# Designing a minibinder for a T9SS type A sorting domain

How can a small helical protein grip exposed strands and their bordering loops? This site offers methionine, valine, isoleucine and leucine side chains to shield from water, interspersed with polar groups that need hydrogen-bond partners if buried. It belongs to a T9SS type A sorting domain-containing protein from an Ignavibacteria bacterium.

Target sequence, possibly one domain of the protein: MSVDEHSIAASPLPTLRLLPNPATGSVRVETGGAEIATVNVVDILGKVLDVPRSGATLDTSMLPAGMYVVMARVNNAVMSAMLMICNP

Starting binder, 90 residues: SPFSEAEIALMIRALFERFESQMKEYKELARKGKKLSPKQLAEIDALYKLFELAKEKGLSDEKTIEIYRELRKAKTPEEKYAVIEKYRNQ

The two are predicted to dock like this:
């Protein structure tokens, strides 16, 4: 008998998908079709940034190159992901 | 912003704990493409070193936030690395 008795994986975390990542001018927030209520973009140094949004697309063209955290409210859940911005 | 500096620090820590390899790969892609300045790369590098230290020493959330704030106050890459080394030696 060779059953894997520790087969319970960690529950999937609600993960925000960002495409492309790294991004240069824009990034799409993928939710499988769910409506995005709010989006906040924060750099890893703690600065909250205003990032224009149209639907699921963020205009990142004005962001300095660097690493950012994207936090979104989708169906009353808060989801997050890391975003890397590169200059073209 | 609905998120405090402390909340942001811990969210990035959680992302690093889960996605360390991907985050390091993203940093290297940006470096190779010369898309980040040496100063920006040092800032990211110091932050990754904080989260490596937090894992190595089992730092509490409160201590992690304390060091994060000190890194934010440091002006130069050399100062940021010195902050990390100070806490590594405790």
């Amino acid at each position: 008998m060779s059953v894997d008795e520790h087969s319970i994986a960690a529950s999937p975390l609600p993960t925000l998908r960002l495409l492309p990542n790294p991004a240069t001018g824009s990034v799409r927030v993928e939710t499988g079709g769910a409506e995005i209520a709010t989006v906040n973009v924060v750099d890893i140094l703690g600065k909250v940034l205003d990032v224009p949004r149209s639907g699921a697309t963020l205009d990142t063209s004005m962001l300095p190159a660097g690493m950012y955290v994207v936090m979104a409210r989708v169906n009353n859940a808060v989801m997050s992901a890391m975003l890397m911005i590169c200059n073209p | 912003s609905p998120f405090s500096e402390a909340e942001i620090a811990l969210m990035i820590r959680a992302l690093f704990e889960r996605f360390e390899s991907q985050m390091k790969e993203y940093k290297e892609l940006a470096r190779k493409g010369k898309k980040l300045s040496p100063k920006q790369l040092a800032e990211i590098d110091a932050l990754y070193k904080l989260f490596e230290l937090a894992k190595e020493k089992g730092l509490s959330d409160e201590k992690t936030i304390e060091i994060y704030r000190e890194l934010r106050k440091a002006k130069t890459p050399e100062e940021k690395y010195a902050v990390i080394e100070k806490y590594r030696n405790q």

Every structure and binding outcome here is computed, not measured. Each step mutates the template, meaning the best design so far, and is compared with it. Mutations carry forward only where stated. Target residues are labelled as such; all others belong to the binder.

1. What do Ala30→Trp and Gln40→Ile do together? Prediction: a loss. In the template, Ala30 grazes target Cys86, and Gln40 hydrogen-bonds to the backbone of target Ala65. Isoleucine's side chain cannot make that bond, but the variant has no reliable pose and either mutation could be responsible.

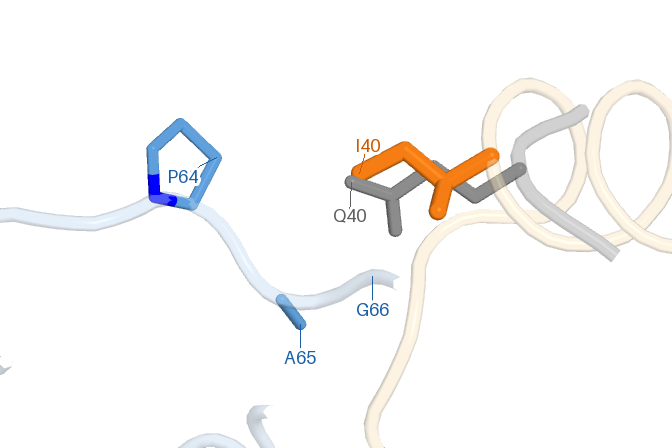
Gln40→Ile near target Pro64, Ala65 and Gly66, with the old side chain gray, the new one orange and target residues blue. The close-ups each come from a single predicted structure, whose polar contacts are dashed; the discussion ignores those that don't recur across predictions.

2. How does Gln22→Arg fare? Prediction: the variant is expected to be a weaker binder. Gln22, on helix 1, has no stable target contact, and the variant cannot be placed with confidence, so contacts leave this unexplained.

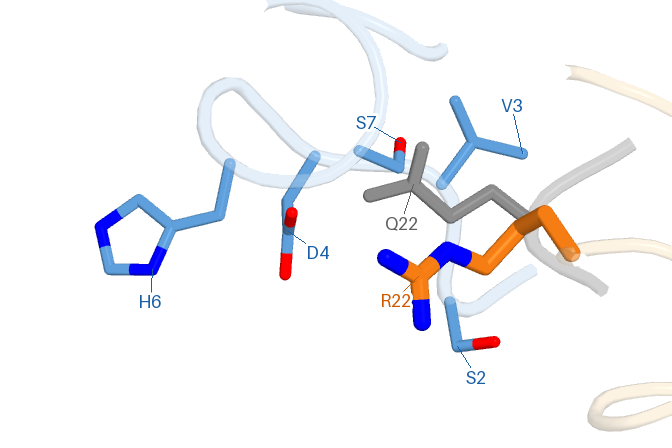
Gln22→Arg with target Val3, Asp4 and His6.

3. What follows from Arg18→Glu? Prediction: a loss. Arg18, on helix 1, rests against target Leu13. Glutamate is shorter and oppositely charged; without a dependable pose, either difference might matter.

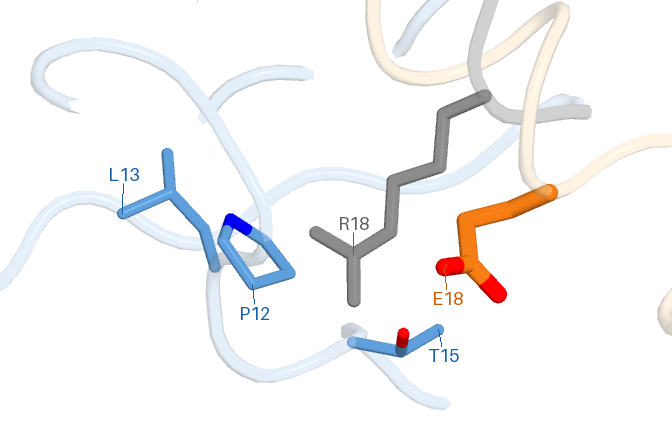
Arg18→Glu near target Pro12, Leu13 and Thr15.

4. What if Gln22→Arg comes with Gln40→Lys? Prediction: a gain, and both enter the template. The binder shifts, bringing Arg22 and Phe19 against target Met82, and Met23 against target Ile44. Lys40, on helix 2, gives up glutamine's bond to target Ala65 and has no lasting contact. Comparison with step 2 suggests that lysine helps when Arg22 is present, perhaps by allowing the shift.

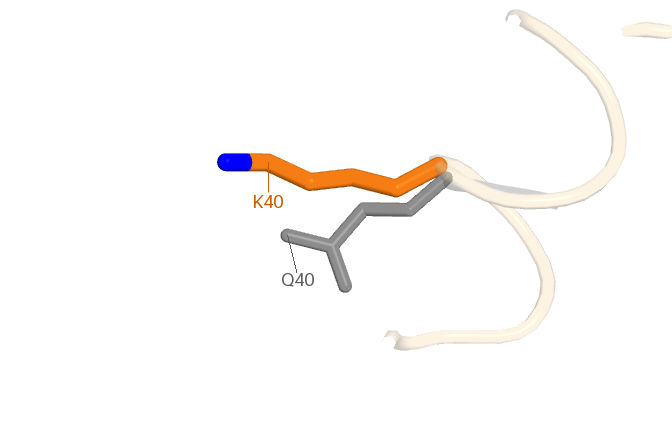
Gln40→Lys, with no target residue near enough to draw.

5. How do Pro2→Leu and Tyr68→Asp affect binding? Prediction: a large loss, with no trustworthy pose. Pro2 touches target Thr38 and Asn40, and its backbone hydrogen-bonds to target Arg73. Tyr68, on helix 3, bonds to the backbone of target Leu45, probably beyond aspartate's reach. Either mutation could be costly.

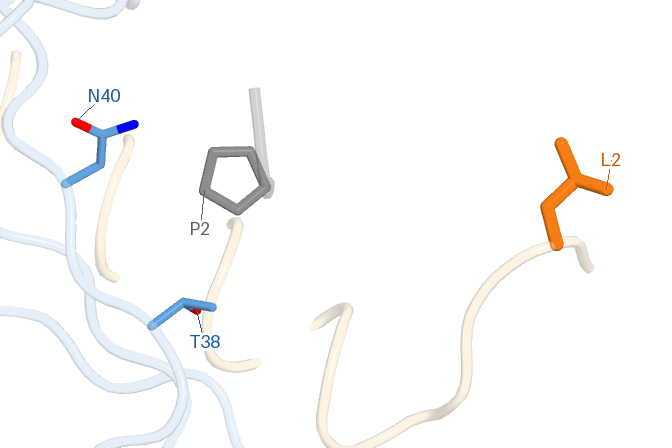
Pro2→Leu beside target Thr38 and Asn40.

6. What about Tyr48→Leu with Tyr68→Ala? Prediction: a much weaker binder is expected. Tyr48 only brushes target Ile44 and Met67, while alanine removes the Tyr68 hydroxyl that bonds to target Leu45. That bond is a plausible cause, but Tyr68 is not mutated alone and the new pose is uncertain.

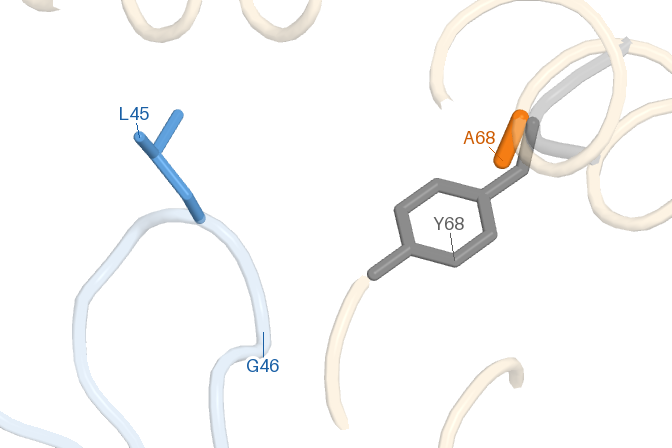
Tyr68→Ala near target Leu45 and Gly46.

7. What comes of Phe3→Ala and Tyr26→Asn? Prediction: a large loss. Phe3, in the opening loop, nestles among target Asn40, Met71, Ala72, Arg73 and Val78; Tyr26, on helix 1, covers target Gly66 and Met67. Shrinking both probably strips packing from two separate patches, and no clear pose remains.

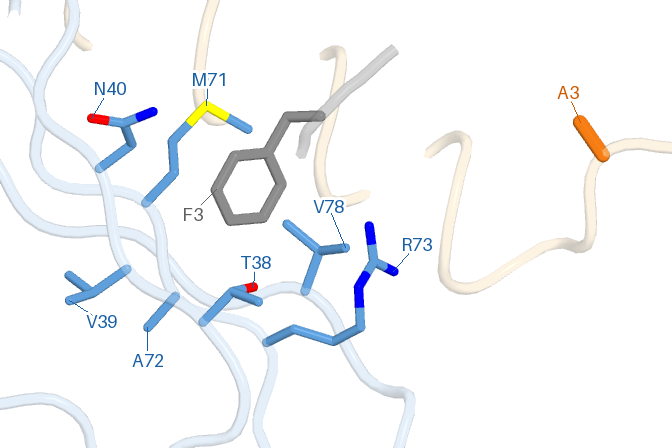
Phe3→Ala among target Asn40, Met71, Arg73 and Val78.

8. Does Ile44→Leu change anything? Prediction: this is expected to be a stronger binder, and Leu44 joins the template. Both isomers, on helix 2, lie against target Ile44 and Leu45. Leucine, branching farther from the backbone, may fit this greasy loop better, even though Arg72 loses its hydrogen bond to the backbone of target Leu45.

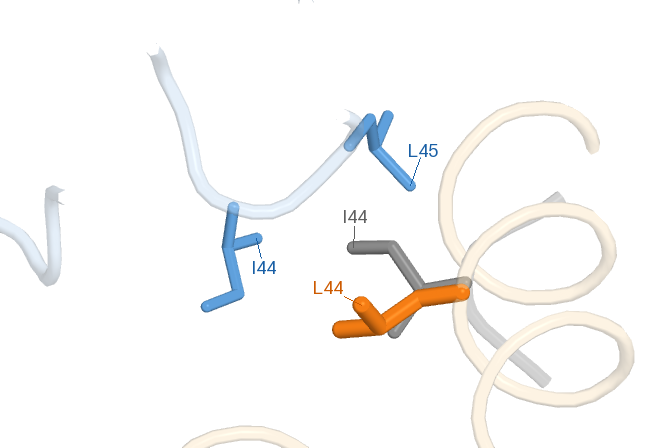
Binder Ile44→Leu beside target Ile44 and Leu45.

9. How do Phe3→Tyr and Leu44→Asn fare? Prediction: a large loss. Tyrosine adds a hydroxyl to the ring lodged by target Met71 and Val78, while asparagine offers an amide to nonpolar target Ile44 and Leu45. Burying either polar group could be costly, though no reliable pose shows this.

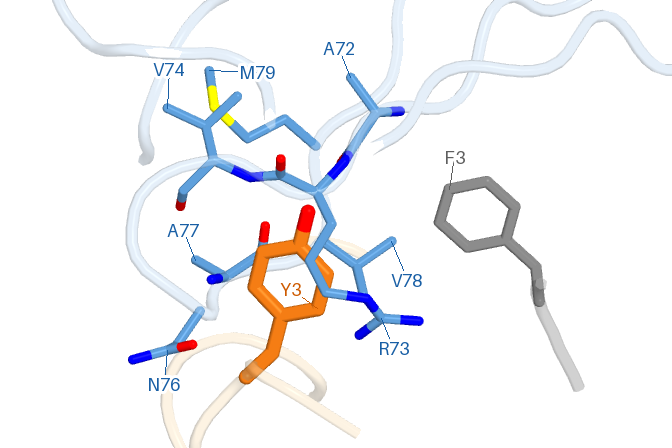
Phe3→Tyr near target Ala72, Arg73 and Val78.

10. What does Leu44→Gln do alone? Prediction: a far weaker binder is expected, with no settled pose. Leucine's partners, target Ile44 and Leu45, have hydrocarbon side chains that presumably cannot repay an amide for the water it sheds.

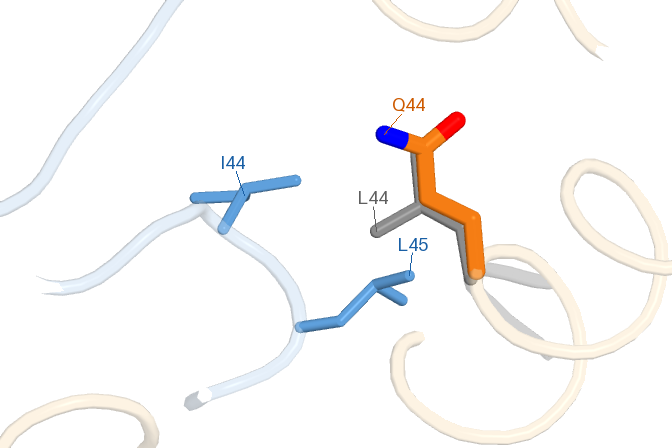
Leu44→Gln beside target Ile44 and Leu45.

11. What happens with Leu15→Phe and Lys40→His? Prediction: a large loss. Leu15, on helix 1, sits on target Val69 and Ala81, and in this template Lys40 leans on target Leu45. Rigid rings may fit either spot poorly, but the variant's placement is uncertain and the effects are inseparable.

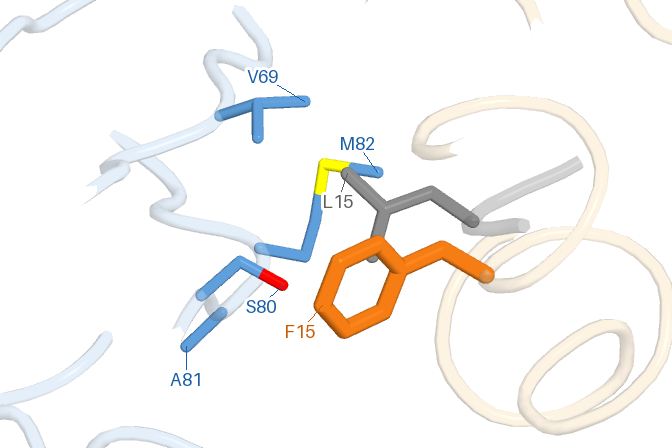
Leu15→Phe near target Val69, Ala81 and Met82.

12. What if Lys40→Gln restores the starting residue? Prediction: a large loss, leaving no convincing pose. Lysine's long chain lies against target Leu45, so its reach or its charge may matter. As in steps 2 and 4, Arg22 fares better alongside Lys40 than Gln40.

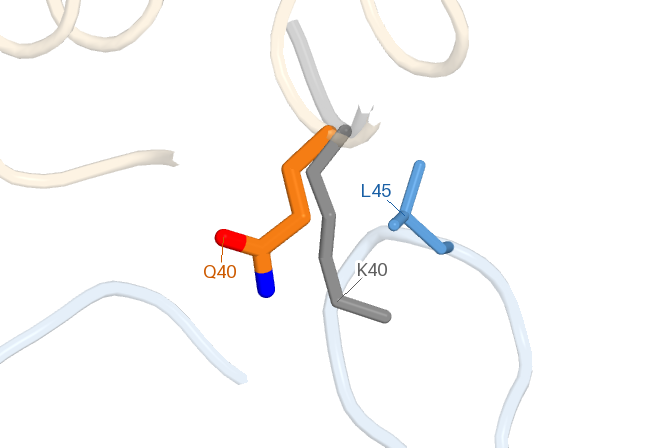
Lys40→Gln beside target Leu45.

13. How does Phe19→Met compare? Prediction: the variant is expected to be a much weaker binder. Phe19, on helix 1, presses on target Met82, whereas the variant finds no definite pose. Methionine is also nonpolar, suggesting that the ring's flat, rigid shape counts.

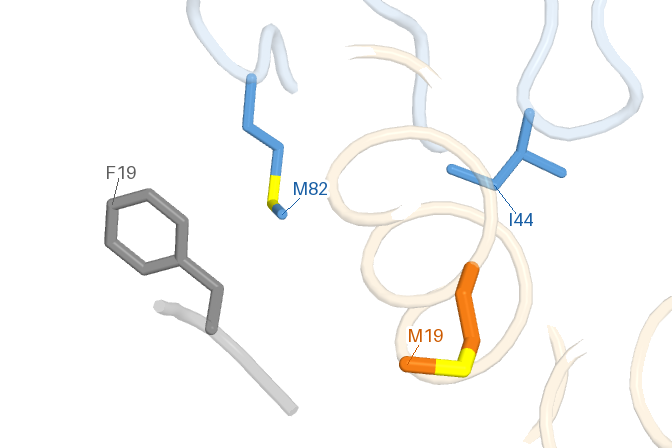
Phe19→Met near target Ile44 and Met82.

14. What results from Glu7→Gln with Leu44→Met? Prediction: a large loss. Glu7, on helix 1, forms a salt bridge with target Arg73 and touches target Val78. Glutamine removes the charge, while methionine changes the shape offered to target Ile44 and Leu45. Either could explain why no firm pose emerges.

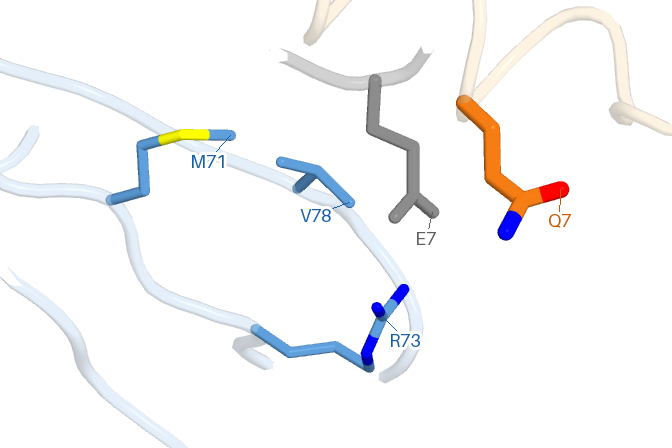
Glu7→Gln near target Met71, Arg73 and Val78.

15. What is the effect of Tyr48→Asp? Prediction: a far weaker binder is expected, its pose unresolved. Tyr48, on helix 2, merely skims target Ile44, which hardly explains so large an effect. A charge near that nonpolar residue, or a disturbed binder fold, might.

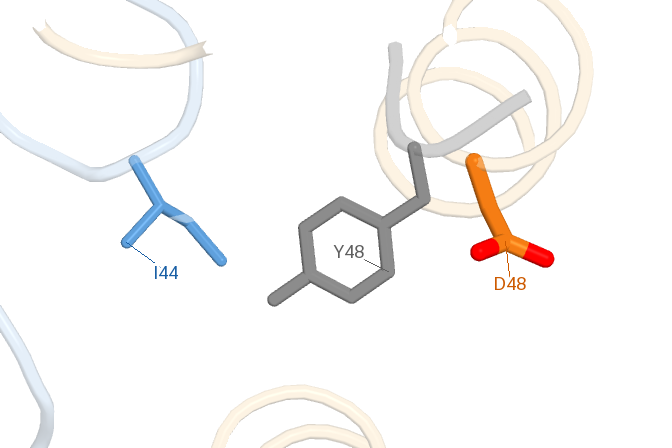
Tyr48→Asp beside target Ile44.

16. Where does Leu15→Pro lead? Prediction: to a large loss, without a credible pose. Proline lacks leucine's reach toward target Val69 and Ala81 and, having no backbone NH, probably distorts helix 1.

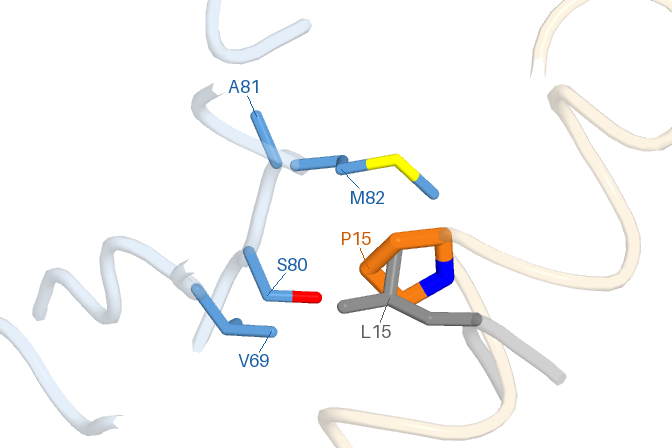
Leu15→Pro near target Val69, Ser80 and Ala81.

17. What does Tyr26→Met bring? Prediction: a large loss. Tyrosine covers target Gly66 and Met67; methionine instead meets target Met84 as the binder moves. Arg18 gains a hydrogen bond to target Thr15, and Arg72 one to the backbone of target Leu45. These apparently cannot offset losing Glu7's salt bridge and the packing of Met11 on target Val78 and Met23 on target Ile44.

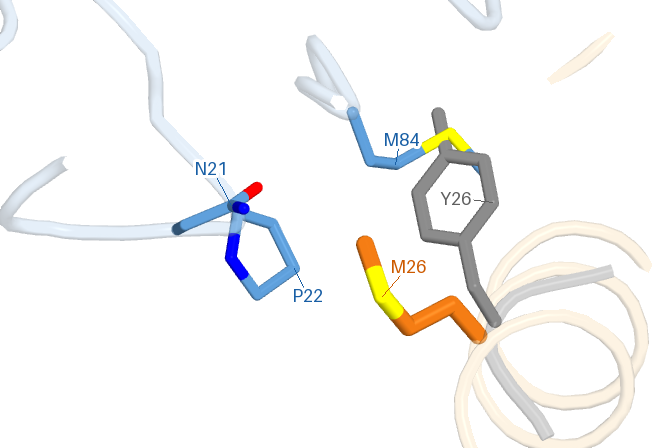
Tyr26→Met with target Asn21, Pro22 and Met84.

18. How do Ile12→Val and Leu44→Gln combine? Prediction: a much weaker binder is expected, with no secure placement. Ile12 lightly touches the target loop from Asp43 to Gly46, where Leu44 also packs. Step 10 suggests that glutamine suffices for the loss, leaving valine's effect unknown.

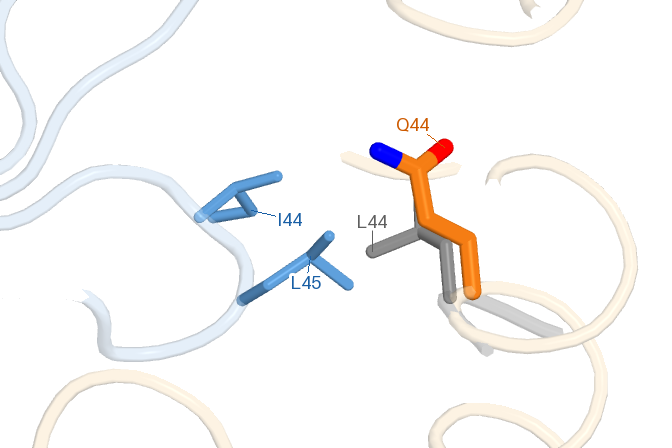
Leu44→Gln near target Ile44 and Leu45.

19. What does Met11→Ile do? Prediction: a gain, and Ile11 is kept. On helix 1, it retains methionine's contacts with target Met71 and Val78 but trades target Met79 and Ser80 for target Leu13. The backbones of Ser1 and Phe3 gain hydrogen bonds to target Thr38 and Asn40 respectively, while Pro2 releases target Asn40 and Arg73, and Met23 leaves target Met67. The compact side chain may let the opening loop settle better.

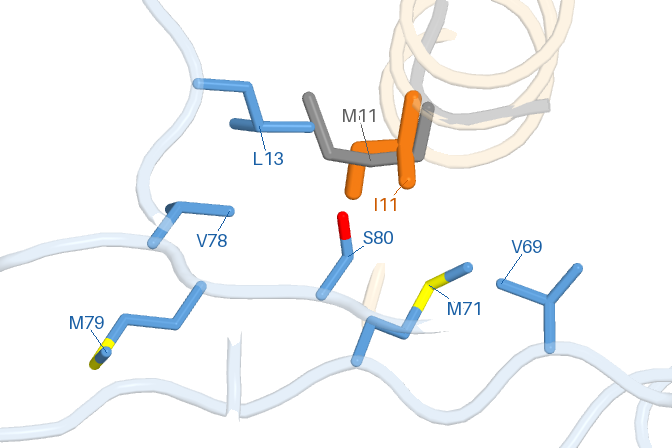
Met11→Ile among target Leu13, Met71 and Val78.

The best design overall carries Met11→Ile, Gln22→Arg, Gln40→Lys and Ile44→Leu. Its interface is modelled with confidence, and it is expected to be a far stronger binder than the start.

Final sequence: SPFSEAEIALIIRALFERFESRMKEYKELARKGKKLSPKKLAELDALYKLFELAKEKGLSDEKTIEIYRELRKAKTPEEKYAVIEKYRNQ

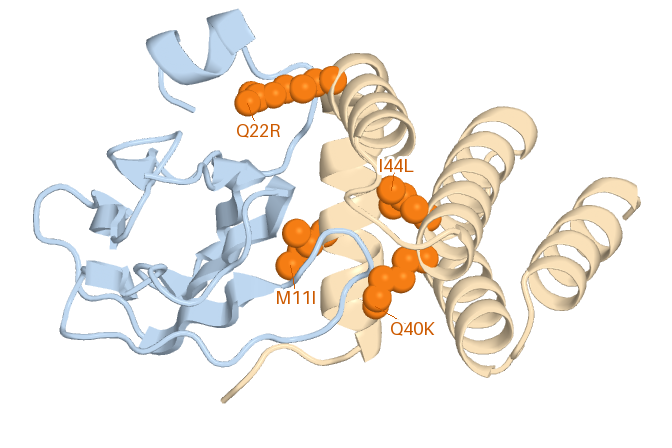
The final complex, with the target pale blue, the binder pale orange and side chains that differ from the start as orange spheres.

The predictions favor closely fitted nonpolar side chains across the target's strands: Phe3 and Ile11 at target Met71 and Val78, Leu15 at target Val69, Phe19 at target Met82, and Tyr26 at target Gly66 and Met67. Against the loop bearing target Ile44 and Leu45, they favor Leu44 and Lys40, the latter tested only alongside Arg22. Glu7's salt bridge and Tyr68's hydrogen bond also look worth keeping, although their support, like Phe3's, comes from paired mutations.

The same predictions argue against glutamine at binder positions 40 and 44, methionine in place of the rings at 19 and 26, proline at 15, glutamate at 18 and aspartate at 48.